Scientist: The target is a DUF1330 domain-containing protein from Alphaproteobacteria: MKLKALVTALLMSVVGTASLAEKAKSFVVLDILPLKDGATLEQAYDYFKGVEPIFAKYDFHRSDAALEVLSIPRGPVTTDVVNLWATDNPQAAFDGIFADKDYLENHVPLRDSIFDLQAATIIVTKRGDTITTPTGKVTHP

The starting binder is a nanobody, numbered sequentially along its chain: QVQLQESGGGLVQAGGSLRLSCAASGNIPRNSFMGWYRQAPGKEREFVAAIMGVDFTSYADSVKGRFTISRDNAKNTVYLQMNSLKPEDTAVYYCASLFFSYWGQGTQVTVSS

This is the structural model for those sequences.
């Protein structure tokens, strides 16, 4: 038996690493979510943990968990929570999520109790120079 | 605070048409995600149609080809054109902006055979 078999297993690891470098999703949706008075970051993180498997059914995947707002050096936006969600089709994702019975019955009431939705901002963006968003036309800077 | 107000419901014969309107008062973001839902007596509320932006639309299978959702951002209004109506379309129709949990009060649509 030769140590060459271990090198082969290492190369298979490299192949697995290449699989993890699959194409990034075409769109990123930014969630800018101020908390209601009395709500906590722990409640927000528990909400996200609960909804992630539901949203994943609709190709809506949390890109970075546990983003903590440290400061907002400029601008009128106030927020306690920022999420990044990734998808290849924001329209289909929202259609699915907002028709999902489990989400609407068991998670929307939690969302509504934790976040100040009137102060929240949700922004749909695209990656790359050639991607057209489902939300319509490119706006001018 | 945003308020959503539906209008355009009523009684119509099977095969007929109605156009529902959902007027928003207050600040709803331009080109936002808006939807139509319906609830028949004794049944759960169900998705009918949604619009995001100007021309990204979706429909429940039961209404595809018969219903058309559209919007007029200048009037802050979303529409549901309902053609070839069937008795099973009888329901209270609600418009909604579910990113913000805003619901209209509903408008009754009754389709007689």
């Amino acid at each position: 038996m030769k140590l060459k078999a271990l090198v082969t297993a290492l190369l298979m690891s490299v192949v697995g690493t290449a699989s993890l470098a699959e194409k990034a999703k075409s769109f990123v949706v930014l969630d800018i979510l101020p908390l209601k008075d009395g709500a906590t970051l722990e409640q927000a993180y528990d909400y996200f943990k609960g909804v992630e498997p539901i949203f994943a059914k609709y190709d809506f995947h949390r890109s970075d968990a546990a983003l903590e707002v440290l400061s907002i050096p400029r601008g009128p936006v106030t927020t306690d929570v920022v999420n990044l969600w990734a998808t290849d089709n924001p329209q289909a994702a929202f259609d699915g999520i907002f028709a999902d019975k489990d989400y609407l019955e068991n998670h929307v009431p939690l969302r509504d109790s934790i976040f100040d939705l009137q102060a929240a901002t949700i922004i749909v963006t695209k990656r790359g120079d050639t991607i057209t968003t489902p939300t319509g036309k490119v706006t001018h800077p | 605070q945003v308020q959503l107000q539906e209008s355009g419901g009523g009684l119509v014969q099977a095969g007929g048409s109605l156009r529902l309107s959902c007027a928003a008062s207050g600040n709803i973001p331009r080109n936002s995600f808006m939807g139509w839902y319906r609830q028949a007596p004794g049944k759960e509320r169900e998705f009918v149609a949604a619009i995001m932006g100007v021309d990204f639309t979706s429909y429940a299978d039961s209404v595809k080809g018969r219903f058309t959702i559209s919007r007029d951002n200048a009037k802050n209004t979303v529409y549901l054109q309902m053609n070839s109506l069937k008795p099973e379309d009888t329901a209270v129709y609600y418009c909604a902006s579910l990113f913000f949990s805003y619901w209209g009060q509903g408008t009754q649509v009754t389709v007689s055979s």

Colleague: However plausible, these structures and binding effects are computed, not measured.

Scientist: In CDR3, binder Ser101 hydrogen-bonds to target Arg111 and Asp112. Does Ser101Ile make a better or a worse binder?

Colleague: A far worse one, by prediction. No reliable pose emerges, perhaps because a branched, nonpolar side chain suits those charged neighbours poorly.

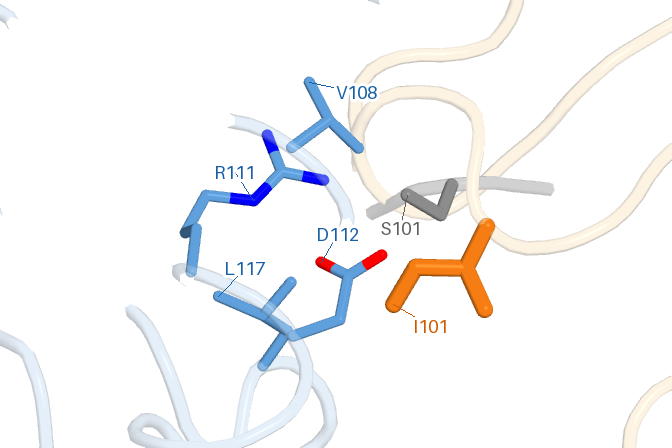
Ser101Ile near target Arg111 and Asp112, with the old side chain gray, the new one orange and target residues blue. These views use one predicted model apiece and draw its polar contacts as dashes; only those that persist from model to model count as bonds in the text.

Scientist: Next door, Tyr102 hydrogen-bonds to target Gln118. What happens with Tyr102Arg?

Colleague: Predicted binding stays put, so we keep the incumbent. Arginine finds no stable partner, but new packing by binder Ser58 and Phe100 may compensate.

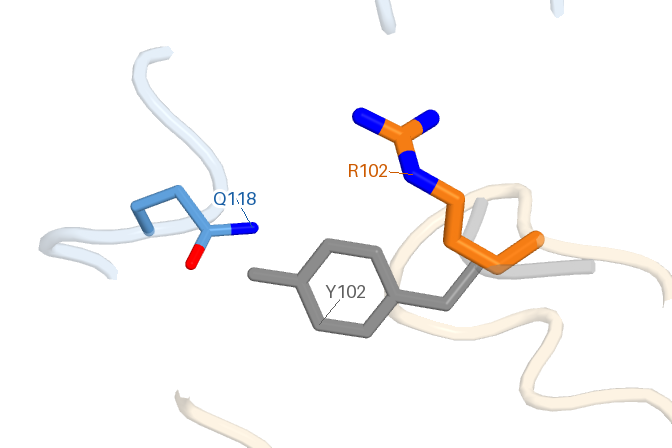
Tyr102Arg near target Gln118.

Scientist: Phe99 in CDR3 rests against target Phe94, Phe98 and Ile122. Is binding impaired by Phe99Trp?

Colleague: Yes, in the prediction, and the pose becomes uncertain. The larger ring may not fit this hydrophobic patch.

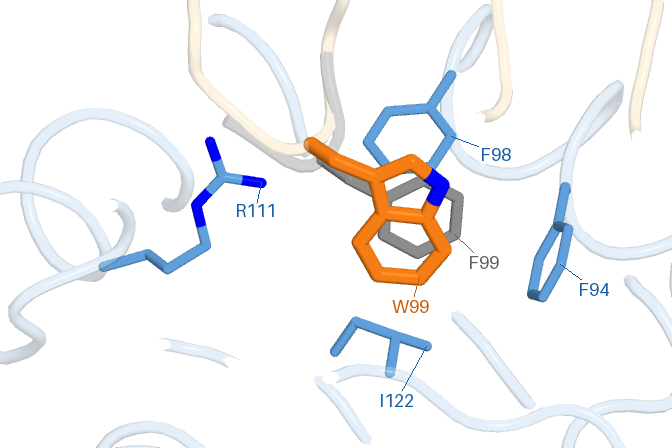
Phe99Trp with target Phe94, Phe98 and Ile122.

Scientist: Back to Ser101 and its bonds to target Arg111 and Asp112. How would binding shift with Ser101Arg?

Colleague: It would probably strengthen, making this the incumbent. Arginine gives up those bonds and lies against target Leu117, despite the like charge of target Lys36 nearby. The pose shifts, bringing binder Asn27, Tyr37 and Phe47 onto target Gln118, Leu104 and Phe98, respectively. Unlike isoleucine, arginine may be flexible enough to pack while keeping a polar tip in water.

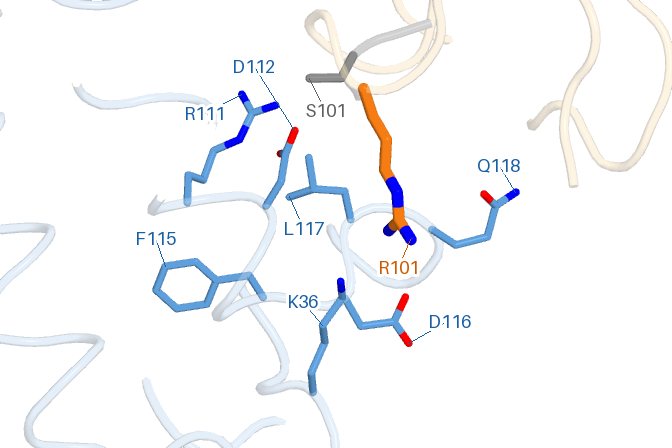
Ser101Arg among target Lys36, Arg111, Asp112 and Leu117.

Scientist: Leu98 in CDR3 now touches target Leu117 and Gln118. Does Leu98Gln impair binding?

Colleague: Yes, predicted binding is severely impaired, with no dependable pose. An amide is presumably a poor substitute for leucine's nonpolar packing.

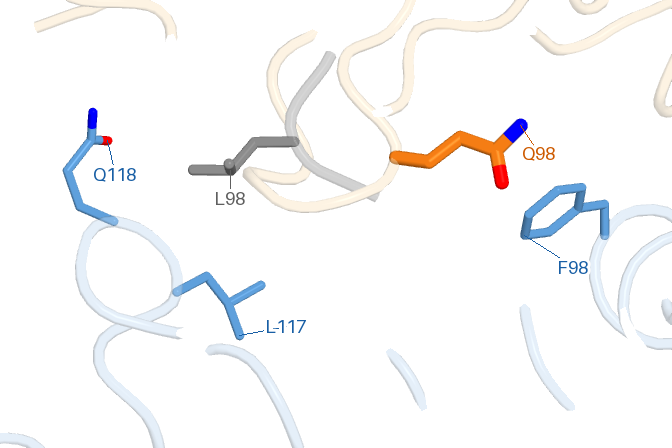
Leu98Gln laid onto the incumbent's pose, near target Leu117 and Gln118.

Scientist: The backbone of Asn27, in CDR1, hydrogen-bonds to target Gln118. Is the binder better or worse with Asn27Gly?

Colleague: Much worse, as modelled, and it cannot be placed with confidence. Glycine could make the same backbone bond, so the contact alone doesn't explain this. The loop may become too flexible.

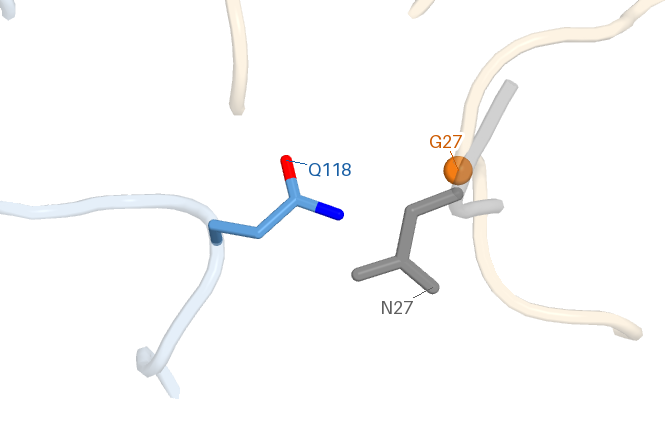
Asn27Gly laid onto the incumbent's pose, beside target Gln118.

Scientist: Phe100 in CDR3 nestles among target Phe98, Tyr103, Leu104 and Val108. What does Phe100His do?

Colleague: Predicted binding decreases sharply, leaving no convincing pose. A smaller, more polar ring probably suits this oily cluster badly.

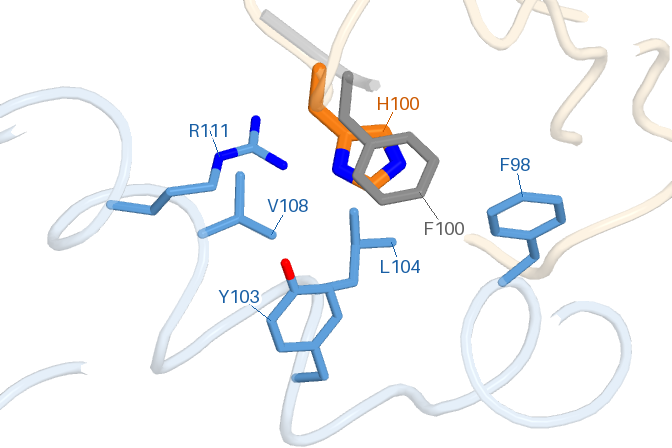
Phe100His laid onto the incumbent's pose, among target Phe98, Tyr103, Leu104 and Val108.

Scientist: Ala50 in CDR2 touches target Phe98. Is binding impaired by Ala50Tyr?

Colleague: Not at all; it's predicted to be enhanced, and the edit joins Arg101 in the incumbent. Tyrosine packs against target Phe94 and Phe98 and hydrogen-bonds to Gln91 and Asp95. It seems to fill spare room where aromatic and polar surfaces meet, outweighing the packing that binder Tyr37 and Phe47 lose.

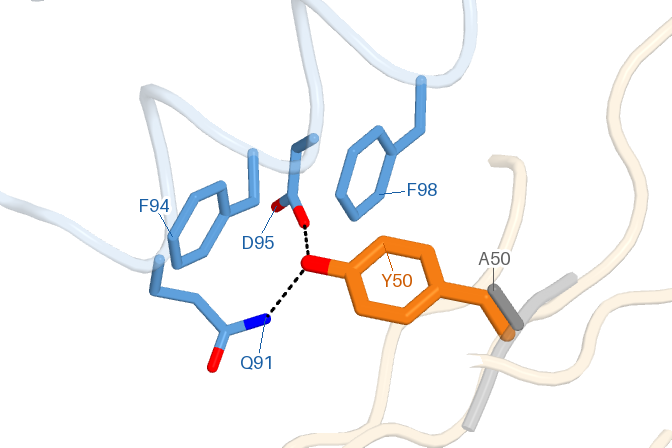
Ala50Tyr with target Gln91, Phe94, Asp95 and Phe98.

Scientist: Phe33 in CDR1 also leans on target Phe98. How would binding shift with Phe33Leu?

Colleague: It would likely weaken a great deal. Leucine still reaches that residue, though binder Phe100 loses touch with target Val108. The ring may help support the neighbouring loop.

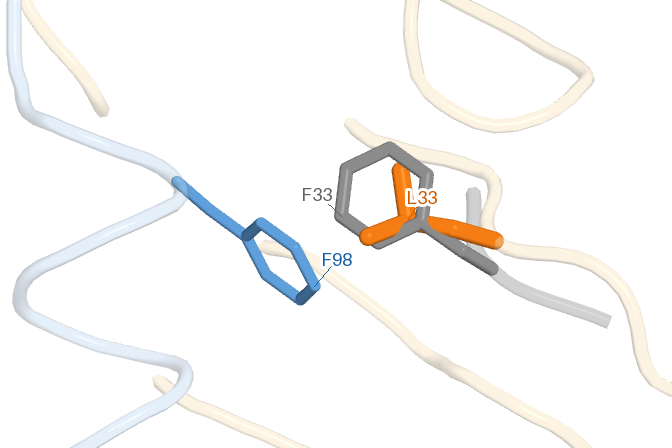
Phe33Leu beside target Phe98.

Scientist: Ser58 in CDR2 hydrogen-bonds to target Asp95. Does Ser58His impair binding?

Colleague: Yes, heavily, according to the prediction. Histidine keeps the bond and adds packing against the same aspartate, so the contacts don't account for the drop.

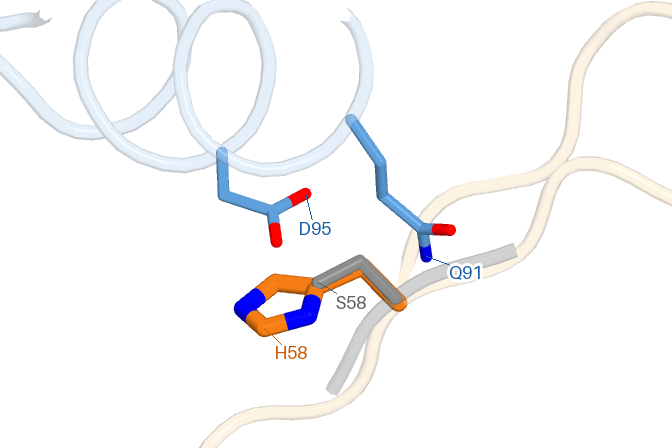
Ser58His near target Gln91 and Asp95.

Scientist: Binder Phe99 now packs against target Phe98 and Ile122, with a backbone bond to Arg111. Would Phe99Glu give a better or a worse binder?

Colleague: A far worse one is expected. Glutamate keeps the backbone bond and lies along target Arg111, but leaves the hydrophobic pair. Binder Glu44 also loses its salt bridge to target Lys101, and Tyr37 its bond to the target backbone. A charge apparently cannot replace the ring's fit.

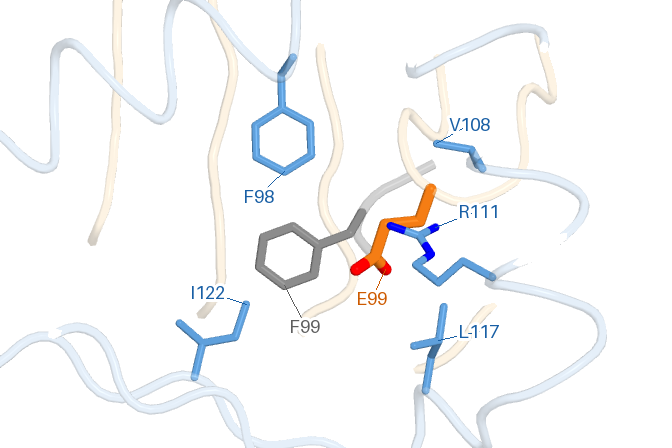
Phe99Glu with target Phe98, Arg111 and Ile122.

Scientist: Binder Phe100 currently contacts target Phe98, Leu104 and Val108. What happens with Phe100Tyr?

Colleague: Predicted binding falls steeply. Tyrosine retains that packing and adds a hydrogen bond to the backbone of target Phe98, while binder Glu44 and Phe47 lose packing. Together with histidine, this suggests the site dislikes polar groups on the ring, though the contacts don't settle it.

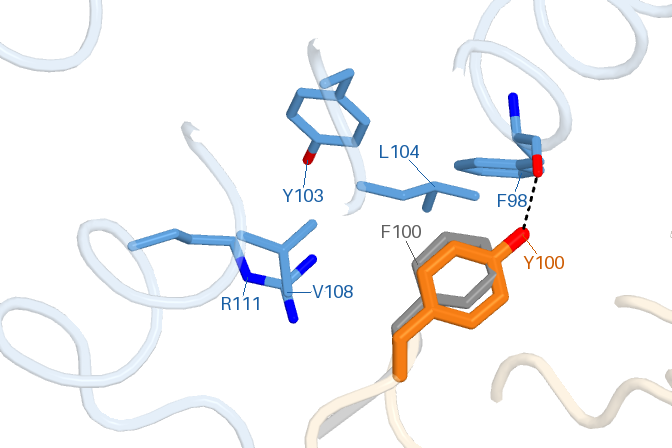
Phe100Tyr among target Phe98, Leu104 and Val108.

Scientist: Take binder Phe99 again, with its ring against target Phe98 and Ile122. Is binding impaired by Phe99Ala?

Colleague: Yes, the prediction is much poorer and yields no trustworthy pose. With larger, charged and smaller replacements all losing ground, phenylalanine's size and hydrophobicity both seem to matter.

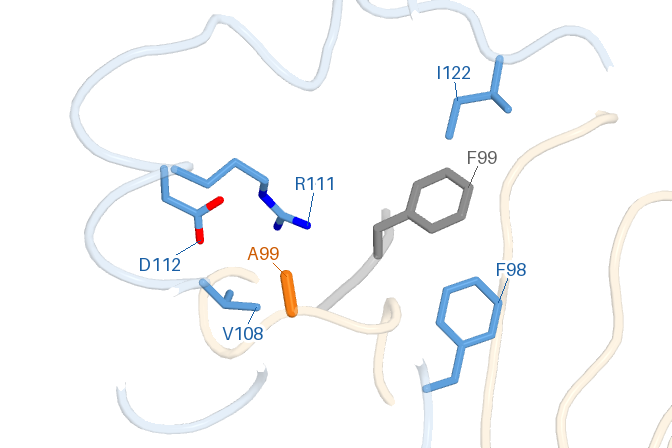
Phe99Ala laid onto the incumbent's pose, near target Phe98, Arg111 and Ile122.

Scientist: Binder Leu98 still sits against target Leu117 and Gln118. How would Leu98Pro shift binding?

Colleague: It would probably weaken drastically, and the pose is again in doubt. Like glutamine, proline presumably cannot reproduce leucine's packing, and it may also distort CDR3.

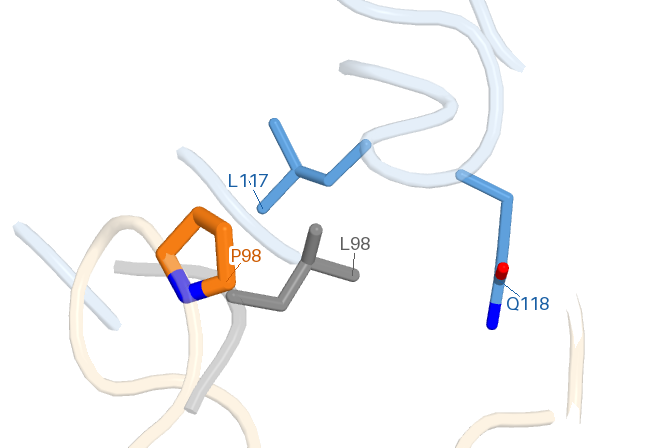
Leu98Pro near target Leu117 and Gln118.

Scientist: Binder Tyr102 now only grazes target Gln118. Does Tyr102Gln impair binding?

Colleague: Yes, modelled binding is badly impaired, with no settled pose. So light a contact doesn't explain that. Arginine was tolerated here, but that round preceded the shift in pose.

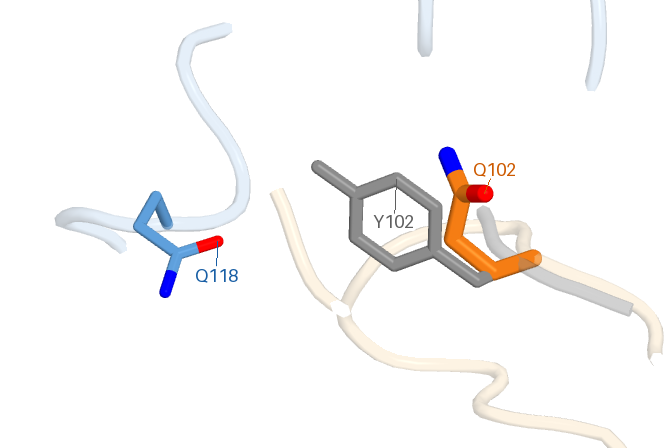
Tyr102Gln laid onto the incumbent's pose, near target Gln118.

Scientist: Thr57 in CDR2 hydrogen-bonds through its backbone to target Gln91. Does Thr57Ile make a better or a worse binder?

Colleague: A better one, by prediction, so it becomes the incumbent. The backbone bond stays and the side chain adds no contact. Elsewhere, binder Tyr50 gains packing on target Asp95, Phe56 reaches Val124, and Tyr102 bonds to Gln118. The benefit may be indirect, through the way CDR2 sits.

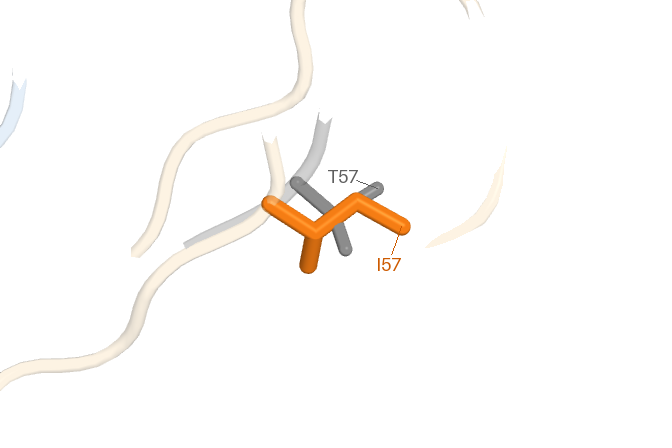
Thr57Ile, with no target residue close enough to be drawn.

Scientist: Which design is best overall?

Colleague: The one carrying Ala50Tyr, Thr57Ile and Ser101Arg. It is predicted to bind far better than the start, with a confidently modelled interface: QVQLQESGGGLVQAGGSLRLSCAASGNIPRNSFMGWYRQAPGKEREFVAYIMGVDFISYADSVKGRFTISRDNAKNTVYLQMNSLKPEDTAVYYCASLFFRYWGQGTQVTVSS

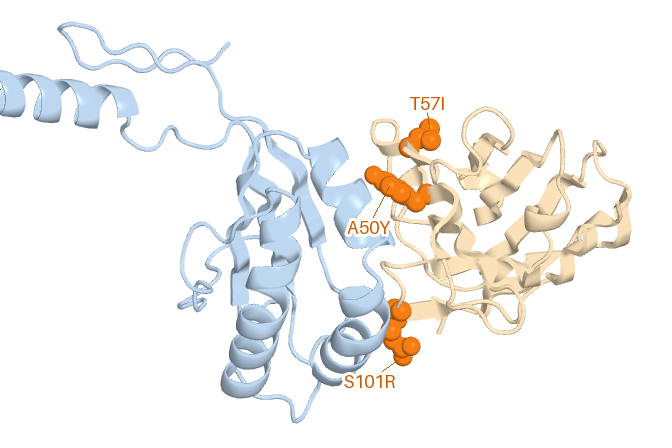
The final complex, with the target pale blue, the binder pale orange and side chains that differ from the start as orange spheres.

Scientist: What does this target want from a binder?

Colleague: The predictions favor close hydrophobic packing around the target's helical Phe98, supplied by binder Phe33, Tyr50, Met52, Phe99 and Phe100. Phenylalanine beats every alternative tried at binder positions 33, 99 and 100. Leucine is preferred at binder 98, against target Leu117 and Gln118.

Around that core, they favor tyrosine at binder 50 and a small serine at 58, both bonding to target Asp95, with isoleucine between them at 57 and a long, flexible arginine at 101. The untested framework residues Tyr37 and Glu44 add a bond to the target backbone and a salt bridge to target Lys101.

They argue against resizing the core rings or making them polar, and against glutamine or proline at binder 98, isoleucine at 101, glycine at 27 and glutamine at 102. An extra contact is no guarantee, as His58 and Tyr100 each add one yet are predicted to bind far worse.